The binder covers a mixed surface on tRNA (guanine-N1)-methyltransferase from Rhodococcus: hydrophobic side chains on several strands, loops with exposed backbone, and the polar start of a helix. It is an 89-residue minibinder that meets this surface mainly through its first helix and first strand. All structures and binding changes here are a computer model's predictions, not laboratory observations.

Target sequence: MDIPPLHEDLPTVRAWVQESTVWTARRGGRLVGAVRGTADGTAWQIGRLMVAPDLAGNGLGRRLLQHVEQNAPEHTTSFELFTGSKSVRNIRLYTRAGYSQLPPDPSHIPGVVYLSKPNAINSD

Starting binder: SDIEELFLDLYKFFERAKGIDGAEYDNDGDNLSVLVITQDDEGLKEFKDFVKSLLKKYKKNKKIKEALEEALEAIEKGERVIFIEFKGV

The predicted pose of the binder on its target:
């Protein structure tokens, strides 16, 4: 049984699994961050990374990303996500976290950048 | 603040929406960006209705209103990938 998220104060914000695929962070009862992971074969699809506007630059986004990666299914071989092609800050965040842009694919949507990172634990 | 309330509105919508393939939220301290990818025409209508509801709620906030009006214009043209930027928040 998943336990609902509890609040935490900065700078020690933590994310909990409220359901098997969603983690949230709270400060004094207020939702300040969220991230979602979804299994797709051996890929861990990471999305809906949200950080409250007043907490930009406080490292919460990076912490949420690290947390969802650490909680990927054991057999995960890659982490995968997307962002807007104009979202320079998000692209930088993901690149600094070890993500690389995927090569073009006919299924990719124009204006959207797709990125991946190998799971070092399961890379051969 | 209105932008803090908008953040919560967006989270709640993304949690319940059925026709959304993906969503992205980017906050750089000065600008808030939202990217929504809709699955089909039903998902686009679902997001359109949501944008209209936000326009009513935030009608007195000029920056939020202007960004949402631009998003609504894109939706009305049939664009399924909607990028919204709230500048100077």
């Amino acid at each position: 049984m998943d336990i609902p998220p509890l609040h935490e104060d900065l700078p020690t914000v933590r994310a909990w699994v409220q359901e098997s695929t969603v983690w949230t962070a709270r400060r004094g009862g207020r939702l300040v961050g969220a991230v979602r992971g979804t299994a797709d074969g051996t890929a861990w699809q990471i999305g809906r990374l949200m950080v409250a506007p007043d907490l930009a630059g406080n490292g919460l986004g990076r912490r949420l990303l690290q947390h969802v990666e650490q909680n990927a299914p054991e057999h995960t071989t890659s982490f995968e996500l997307f962002t807007g092609s104009k979202s320079v800050r998000n692209i930088r965040l993901y690149t600094r976290a070890g993500y690389s842009q995927l090569p073009p694919d006919p299924s990719h949507i124009p204006g959207v950048v797709y990125l991946s990172k190998p799971n070092a634990i399961n890379s051969d | 603040s209105d932008i803090e309330e908008l953040f919560l509105d967006l989270y709640k919508f993304f949690e319940r929406a059925k026709g959304i393939d993906g969503a992205e939220y980017d906050n750089d301290g000065d600008n808030l960006s939202v990217l929504v990818i809709t699955q089909d025409d039903e998902g686009l209508k679902e997001f359109k209705d949501f944008v209209k509801s936000l326009l009513k709620k935030y009608k007195k906030n000029k920056k939020i209103k202007e960004a949402l009006e631009e998003a609504l214009e894109a939706i009305e043209k049939g664009e399924r990938v909607i990028f919204i930027e709230f500048k100077g928040v």

Each candidate is made from, and compared with, the best design so far, called the incumbent. Residues belong to the binder unless marked as the target's.

Q: Rate p.Phe7Tyr: helps, hurts, or neutral?

A: It is predicted to hurt. Phe7, in the first helix, lies against target Leu31, Val32 and Met50 through Pro53. Tyrosine trades the first two contacts for hydrogen bonds to the backbone of target Val32 and Gly33. These apparently do not repay the cost of accommodating its hydroxyl.

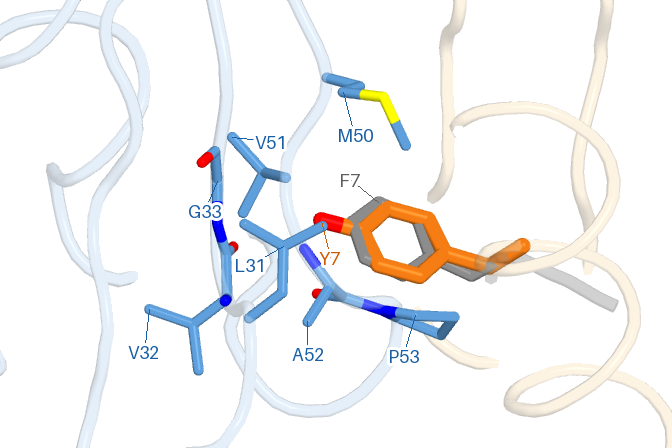
Close-up of p.Phe7Tyr, with the old side chain gray, the new one orange, and target residues, including Val32, Gly33 and Met50, blue. Dashes in these pictures mark polar contacts in a single prediction; the discussion ignores those that don't recur across predictions.

Q: Claim: p.Phe7Glu binds better than the incumbent. Agree or disagree?

A: Disagree; predicted binding is far worse. The variant cannot be placed reliably, so its contacts are unknown. Burying a charge in the hydrophobic patch that Phe7 covers is probably costly.

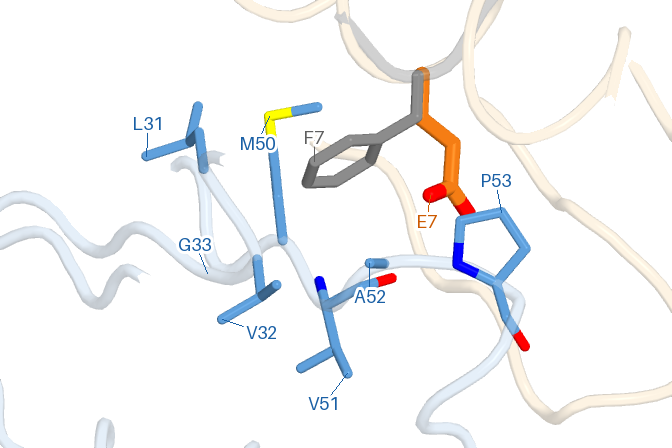
The p.Phe7Glu change, overlaid on the earlier pose, with target Leu31 and Met50 through Pro53.

Q: Could you tell me whether p.Ile20Trp/p.Glu24His/p.Tyr25Leu weakens binding?

A: Yes, it is predicted to be much weaker, and its position on the target is uncertain. Loop residue Ile20 only grazes target Arg48. In the first strand, however, Glu24 hydrogen-bonds to target Thr83, Ser87 and Asn90, and Tyr25 rests on target Met50. Losing those side chains may matter most, but no change is isolated.

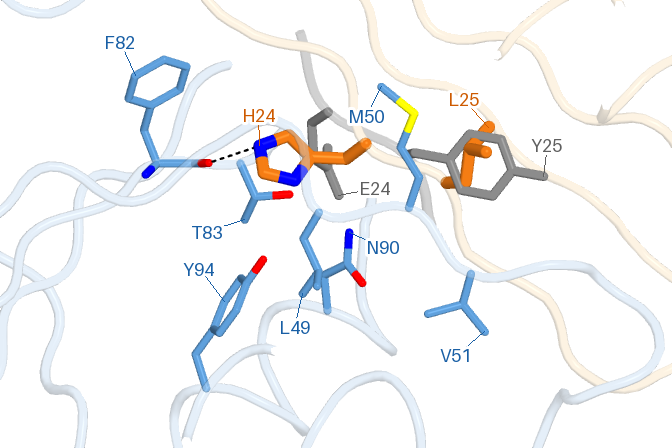
The p.Glu24His/p.Tyr25Leu changes with target Met50, Thr83 and Asn90.

Q: Does p.Ile20Glu help, hurt, or do neither?

A: It hurts predicted binding. A carboxylate might seem a better neighbour for target Arg48 than isoleucine, but no dependable pose emerges. The faint original contact does not explain the loss.

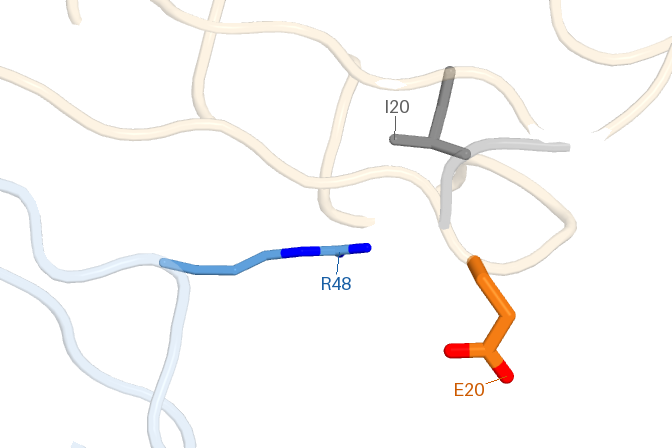
The p.Ile20Glu change, overlaid on the earlier pose, with target Arg48.

Q: Claim: p.Glu24Arg/p.Asp26Leu/p.Leu35Met improves on the incumbent. Agree?

A: Disagree; modelled binding is far worse, with no trustworthy placement. The changes reverse the charge of hydrogen-bonding Glu24, put a hydrocarbon where Asp26 meets target Asn90, and alter second-strand Leu35, which brushes target Thr83, Gly84 and Val112. A disrupted polar network is plausible, though the effects cannot be separated.

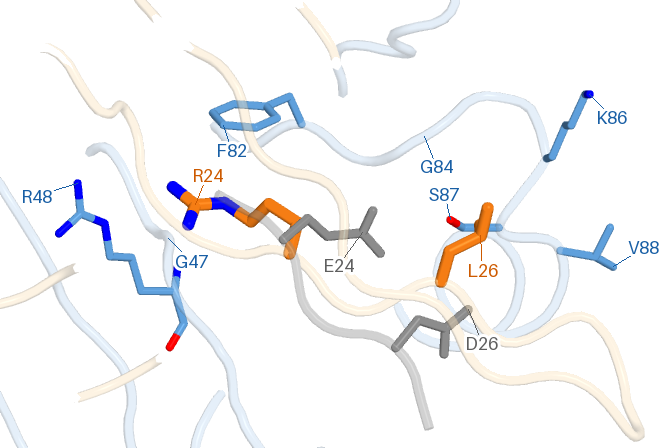
The p.Glu24Arg/p.Asp26Leu changes, overlaid on the earlier pose, with target Arg48, Phe82 and Ser87.

Q: Might p.Phe83Tyr make a weaker binder?

A: Not weaker; stronger, in fact, by prediction. In the third strand, Phe83 leans on target Lys86, whereas tyrosine just reaches target Ser87. That hardly explains the gain, which may arise elsewhere: Glu4 now contacts target Arg30, and Tyr11 meets target Val22. This candidate becomes the incumbent.

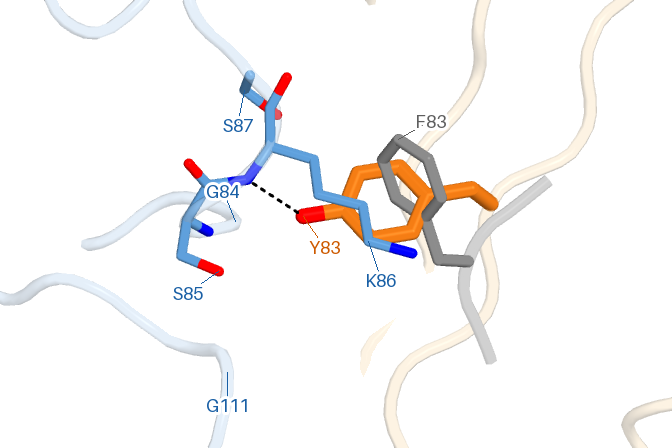
The p.Phe83Tyr change with target Ser85, Lys86 and Ser87.

Q: Rate p.Leu32Phe: helps, hurts, or neutral?

A: It is predicted to help. Both side chains reach from the second strand to target Pro53, but a flat aromatic face probably fits the proline ring better. Gln39 also gains contact with target Ile109. The change is carried forward alongside Tyr83.

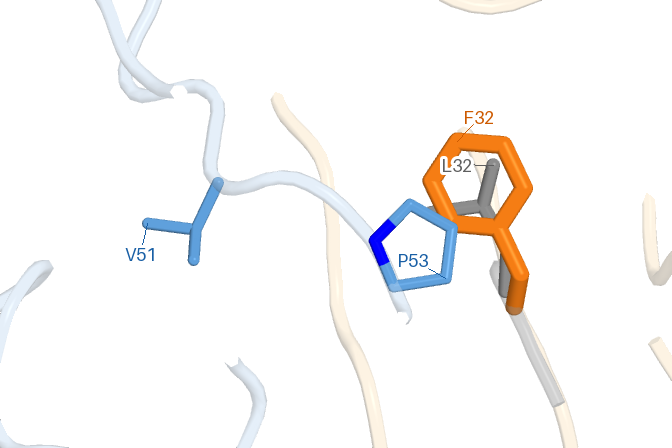
The p.Leu32Phe change with target Val51 and Pro53.

Q: Claim: p.Glu4Ala is a better binder. Agree or disagree?

A: Disagree; it is expected to bind worse. Glu4, in the first helix, forms a salt bridge with target Arg30, which alanine scarcely reaches. That attraction seems to outweigh any repulsion from nearby target Asp54.

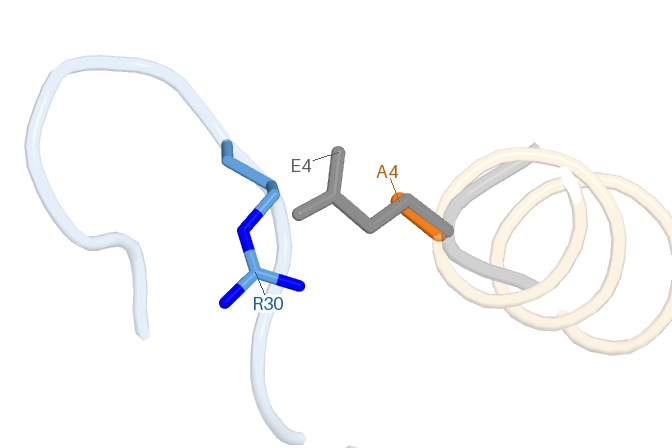
The p.Glu4Ala change with target Arg30.

Q: I wonder, does p.Glu66Lys weaken binding?

A: Yes, the model predicts a weaker binder. Position 66 lies in the third helix, where neither side chain consistently touches the target, so the contacts offer no explanation.

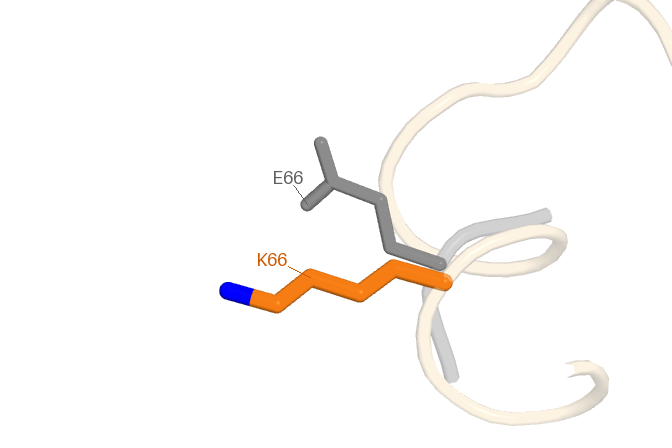
The p.Glu66Lys change, with no target residue close enough to draw.

Q: Is p.Asn27Asp helpful, harmful, or neutral?

A: Harmful to predicted binding. First-strand Asn27 hydrogen-bonds to the backbone of target Val51. Aspartate keeps the contacts with target Ala56 and Arg89 but loses that bond, probably because a carboxylate, unlike an amide, has no hydrogen to donate.

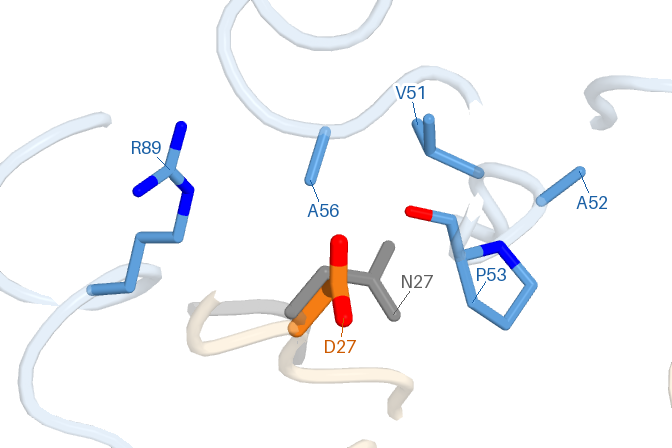
The p.Asn27Asp change with target Val51, Ala56 and Arg89.

Q: Claim: p.Phe7His/p.Leu35Asn/p.Val36Ile beats the incumbent. Agree?

A: Disagree; computed binding is worse. His7 covers only target Ala52 and Pro53, less than phenylalanine does. Asn35 stays against target Gly84 and exchanges contact with target Thr83 for a hydrogen bond to target Ser87. Position 36, also in the second strand, has no lasting contact before or after. No single change can be blamed.

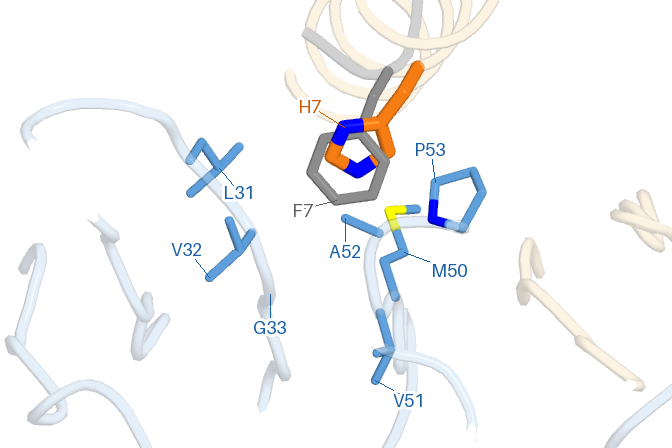
The p.Phe7His change with target Leu31, Ala52 and Pro53.

Q: Could you say whether p.Phe7His/p.Leu35Asn/p.Gln39Gly makes a weaker binder?

A: Not weaker; it is predicted to be stronger. His7 again meets target Ala52 and Pro53, and now hydrogen-bonds to the backbone of target Leu31. Asn35 again bonds to target Ser87, while loop residue Gly39 gives up glutamine's contact with target Ile109. Along the first strand, Asp21, Glu24 and Tyr25 gain contacts with target Phe82, Ser87 and Val51, respectively.

The previous candidate shares His7 and Asn35, so the difference lies in adding Gly39, keeping Val36, or both. Perhaps a more flexible loop lets the strands settle. All three changes enter the incumbent.

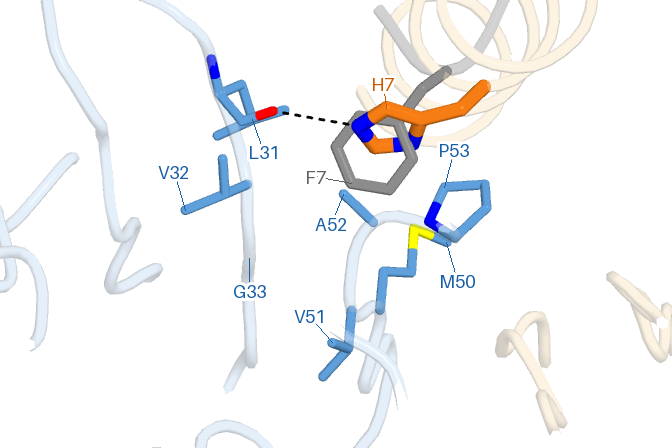
The p.Phe7His change with target Leu31 through Gly33 and Met50 through Pro53.

Q: Rate p.His7Trp/p.Tyr11Phe/p.Ala23Ile: helps, hurts, or neutral?

A: It hurts predicted binding badly. Trp7 touches more of the target than histidine does, and Phe11 keeps tyrosine's contacts with target Leu31, Ala34 and Met50. Yet two backbone-to-backbone hydrogen bonds disappear, from position 23 to target Arg48 and from Tyr25 to target Leu49. Added bulk may pry the first strand away, though the responsible change is unknown.

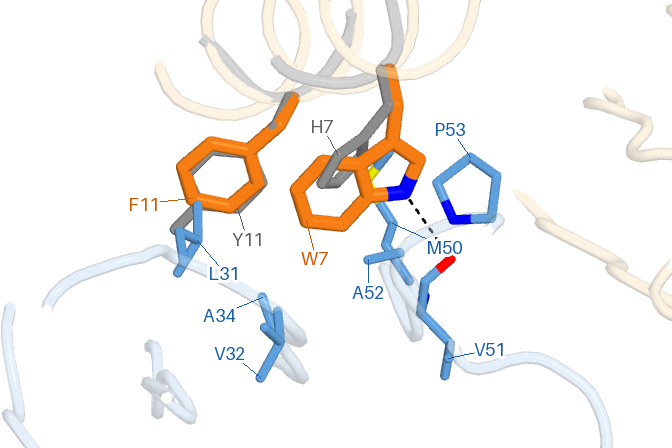
The p.His7Trp/p.Tyr11Phe changes with target Leu31, Ala34, Met50 and Val51.

Q: Claim: p.Asp21Thr binds better. Agree or disagree?

A: Disagree; it is modelled as binding far worse. Threonine still touches target Phe82, but the backbone hydrogen bond between position 21 and target Arg48 is gone, as is Ala23's packing against that arginine. A branched side chain may distort the start of the strand.

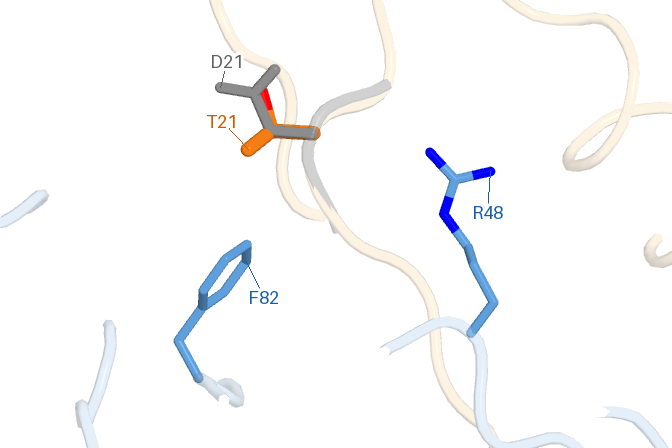
The p.Asp21Thr change with target Arg48 and Phe82.

Q: Would p.Tyr11Gly/p.Phe14Met/p.Phe32Tyr weaken the binder?

A: Yes, greatly, according to the prediction. Gly11 abandons target Leu31 and Ala34 and only skims target Met50, and the binder shifts. Met14 and Tyr32 retain contact with target Met50 and Pro53, respectively. Glycine, which removes a ring and tends to destabilize helices, is the likeliest cause but is not tested alone.

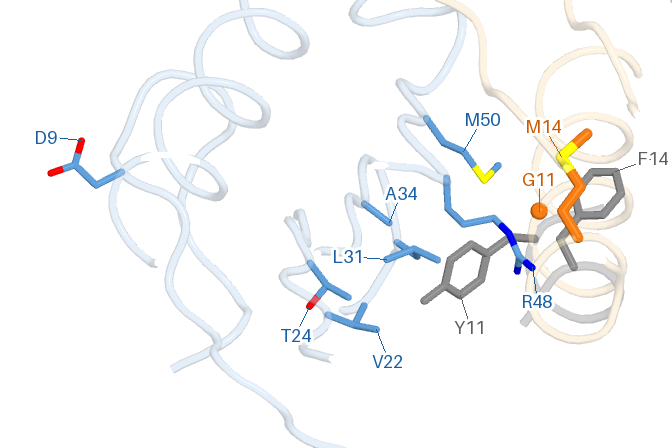
The p.Tyr11Gly/p.Phe14Met changes with target Leu31, Ala34, Arg48 and Met50.

Q: Does p.Tyr83Ala help, hurt, or do neither?

A: It is predicted to hurt severely. In this incumbent, Tyr83 lies against target Lys86, while the alanine variant has no reliable pose. A methyl group presumably cannot replace the ring's support.

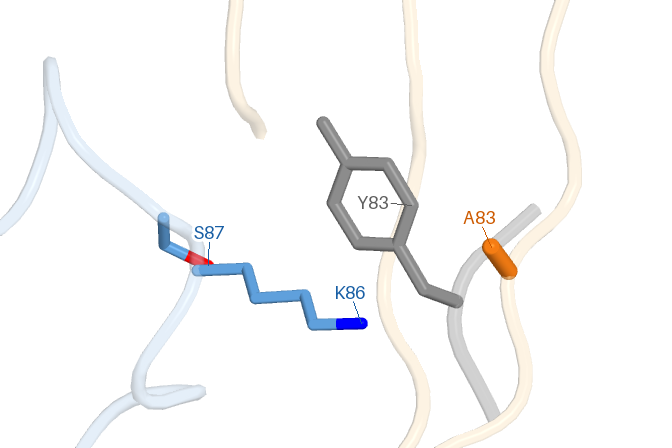
The p.Tyr83Ala change with target Lys86 and Ser87.

Q: Claim: p.Tyr11Thr improves binding. Agree?

A: Disagree; predicted binding is worse. Threonine still reaches target Leu31 and Met50 but loses target Ala34. It probably fills this hydrophobic patch less fully than tyrosine.

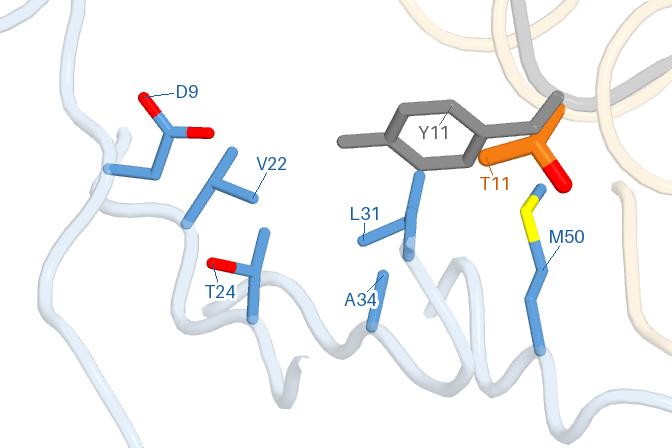
The p.Tyr11Thr change with target Leu31, Ala34 and Met50.

Q: Might you tell me if p.Gly22Asp weakens binding?

A: Not weaker, just about equivalent in the model. First-strand Gly22 hardly contacts the target, whereas aspartate meets target Gly47 and Phe82 and forms a salt bridge and a hydrogen bond with target Arg48. However, Ala23 loses its backbone pairing with that arginine, so gains and losses may cancel. The incumbent stays.

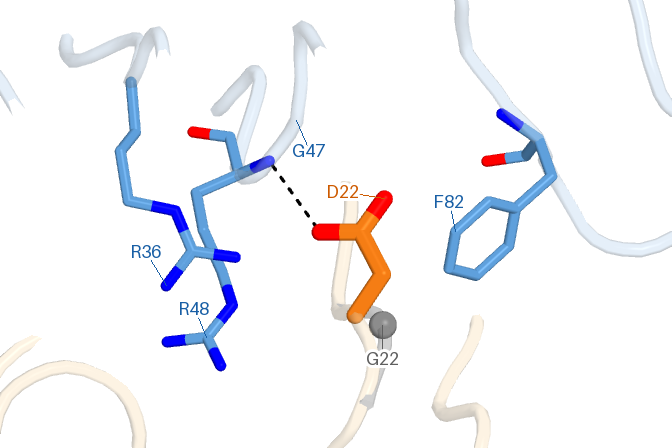
The p.Gly22Asp change with target Gly47, Arg48 and Phe82.

Q: Rate p.Tyr83Arg: helps, hurts, or neutral?

A: It hurts computed binding greatly. Arginine loses tyrosine's contact with target Lys86 and finds no stable replacement. Losing the ring may be enough, and repulsion from the lysine could add to the cost.

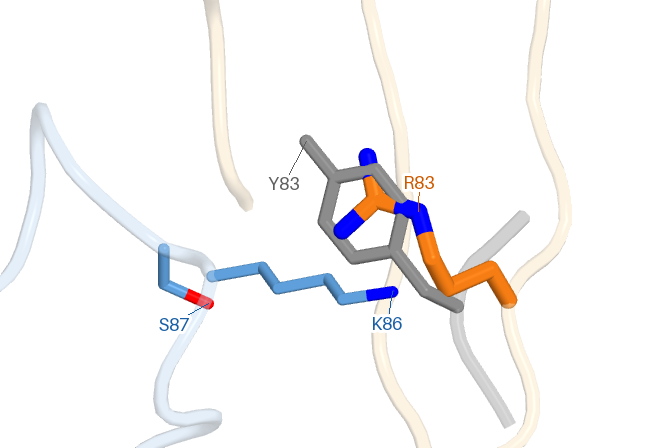
The p.Tyr83Arg change with target Lys86 and Ser87.

The best design overall carries p.Phe7His/p.Leu32Phe/p.Leu35Asn/p.Gln39Gly/p.Phe83Tyr. It is predicted to bind far better than the starting binder, with a confidently modelled interface.

Final binder: SDIEELHLDLYKFFERAKGIDGAEYDNDGDNFSVNVITGDDEGLKEFKDFVKSLLKKYKKNKKIKEALEEALEAIEKGERVIYIEFKGV

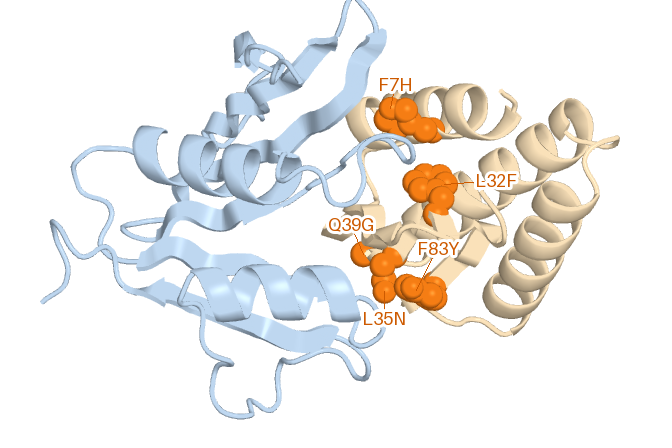
The whole final complex, with the target pale blue, the binder pale orange, and side chains that differ from the start as orange spheres.

The predictions favor a first strand held close to the target, with Ala23 and Tyr25 pairing with the backbone of target Arg48 and Leu49. Asp21 is preferred over threonine, and position 27 appears to need a hydrogen-bond donor for target Val51. Glu24, changed only in combinations, supplies a carboxylate that bonds to target Thr83, Ser87, Asn90 and Tyr94.

Around that strand, the predictions favor aromatic rings: Tyr11 over target Leu31, Ala34 and Met50, Phe32 on target Pro53, and Tyr83 beside target Lys86. An acidic residue at position 4 suits target Arg30. Position 7 accommodates phenylalanine, or histidine together with Asn35 and Gly39.

They disfavor glutamate or tyrosine at position 7, small side chains at 11 or 83, and arginine at 83. Extra side-chain contacts bring no predicted gain in the candidates that also lose the strand's backbone pairing.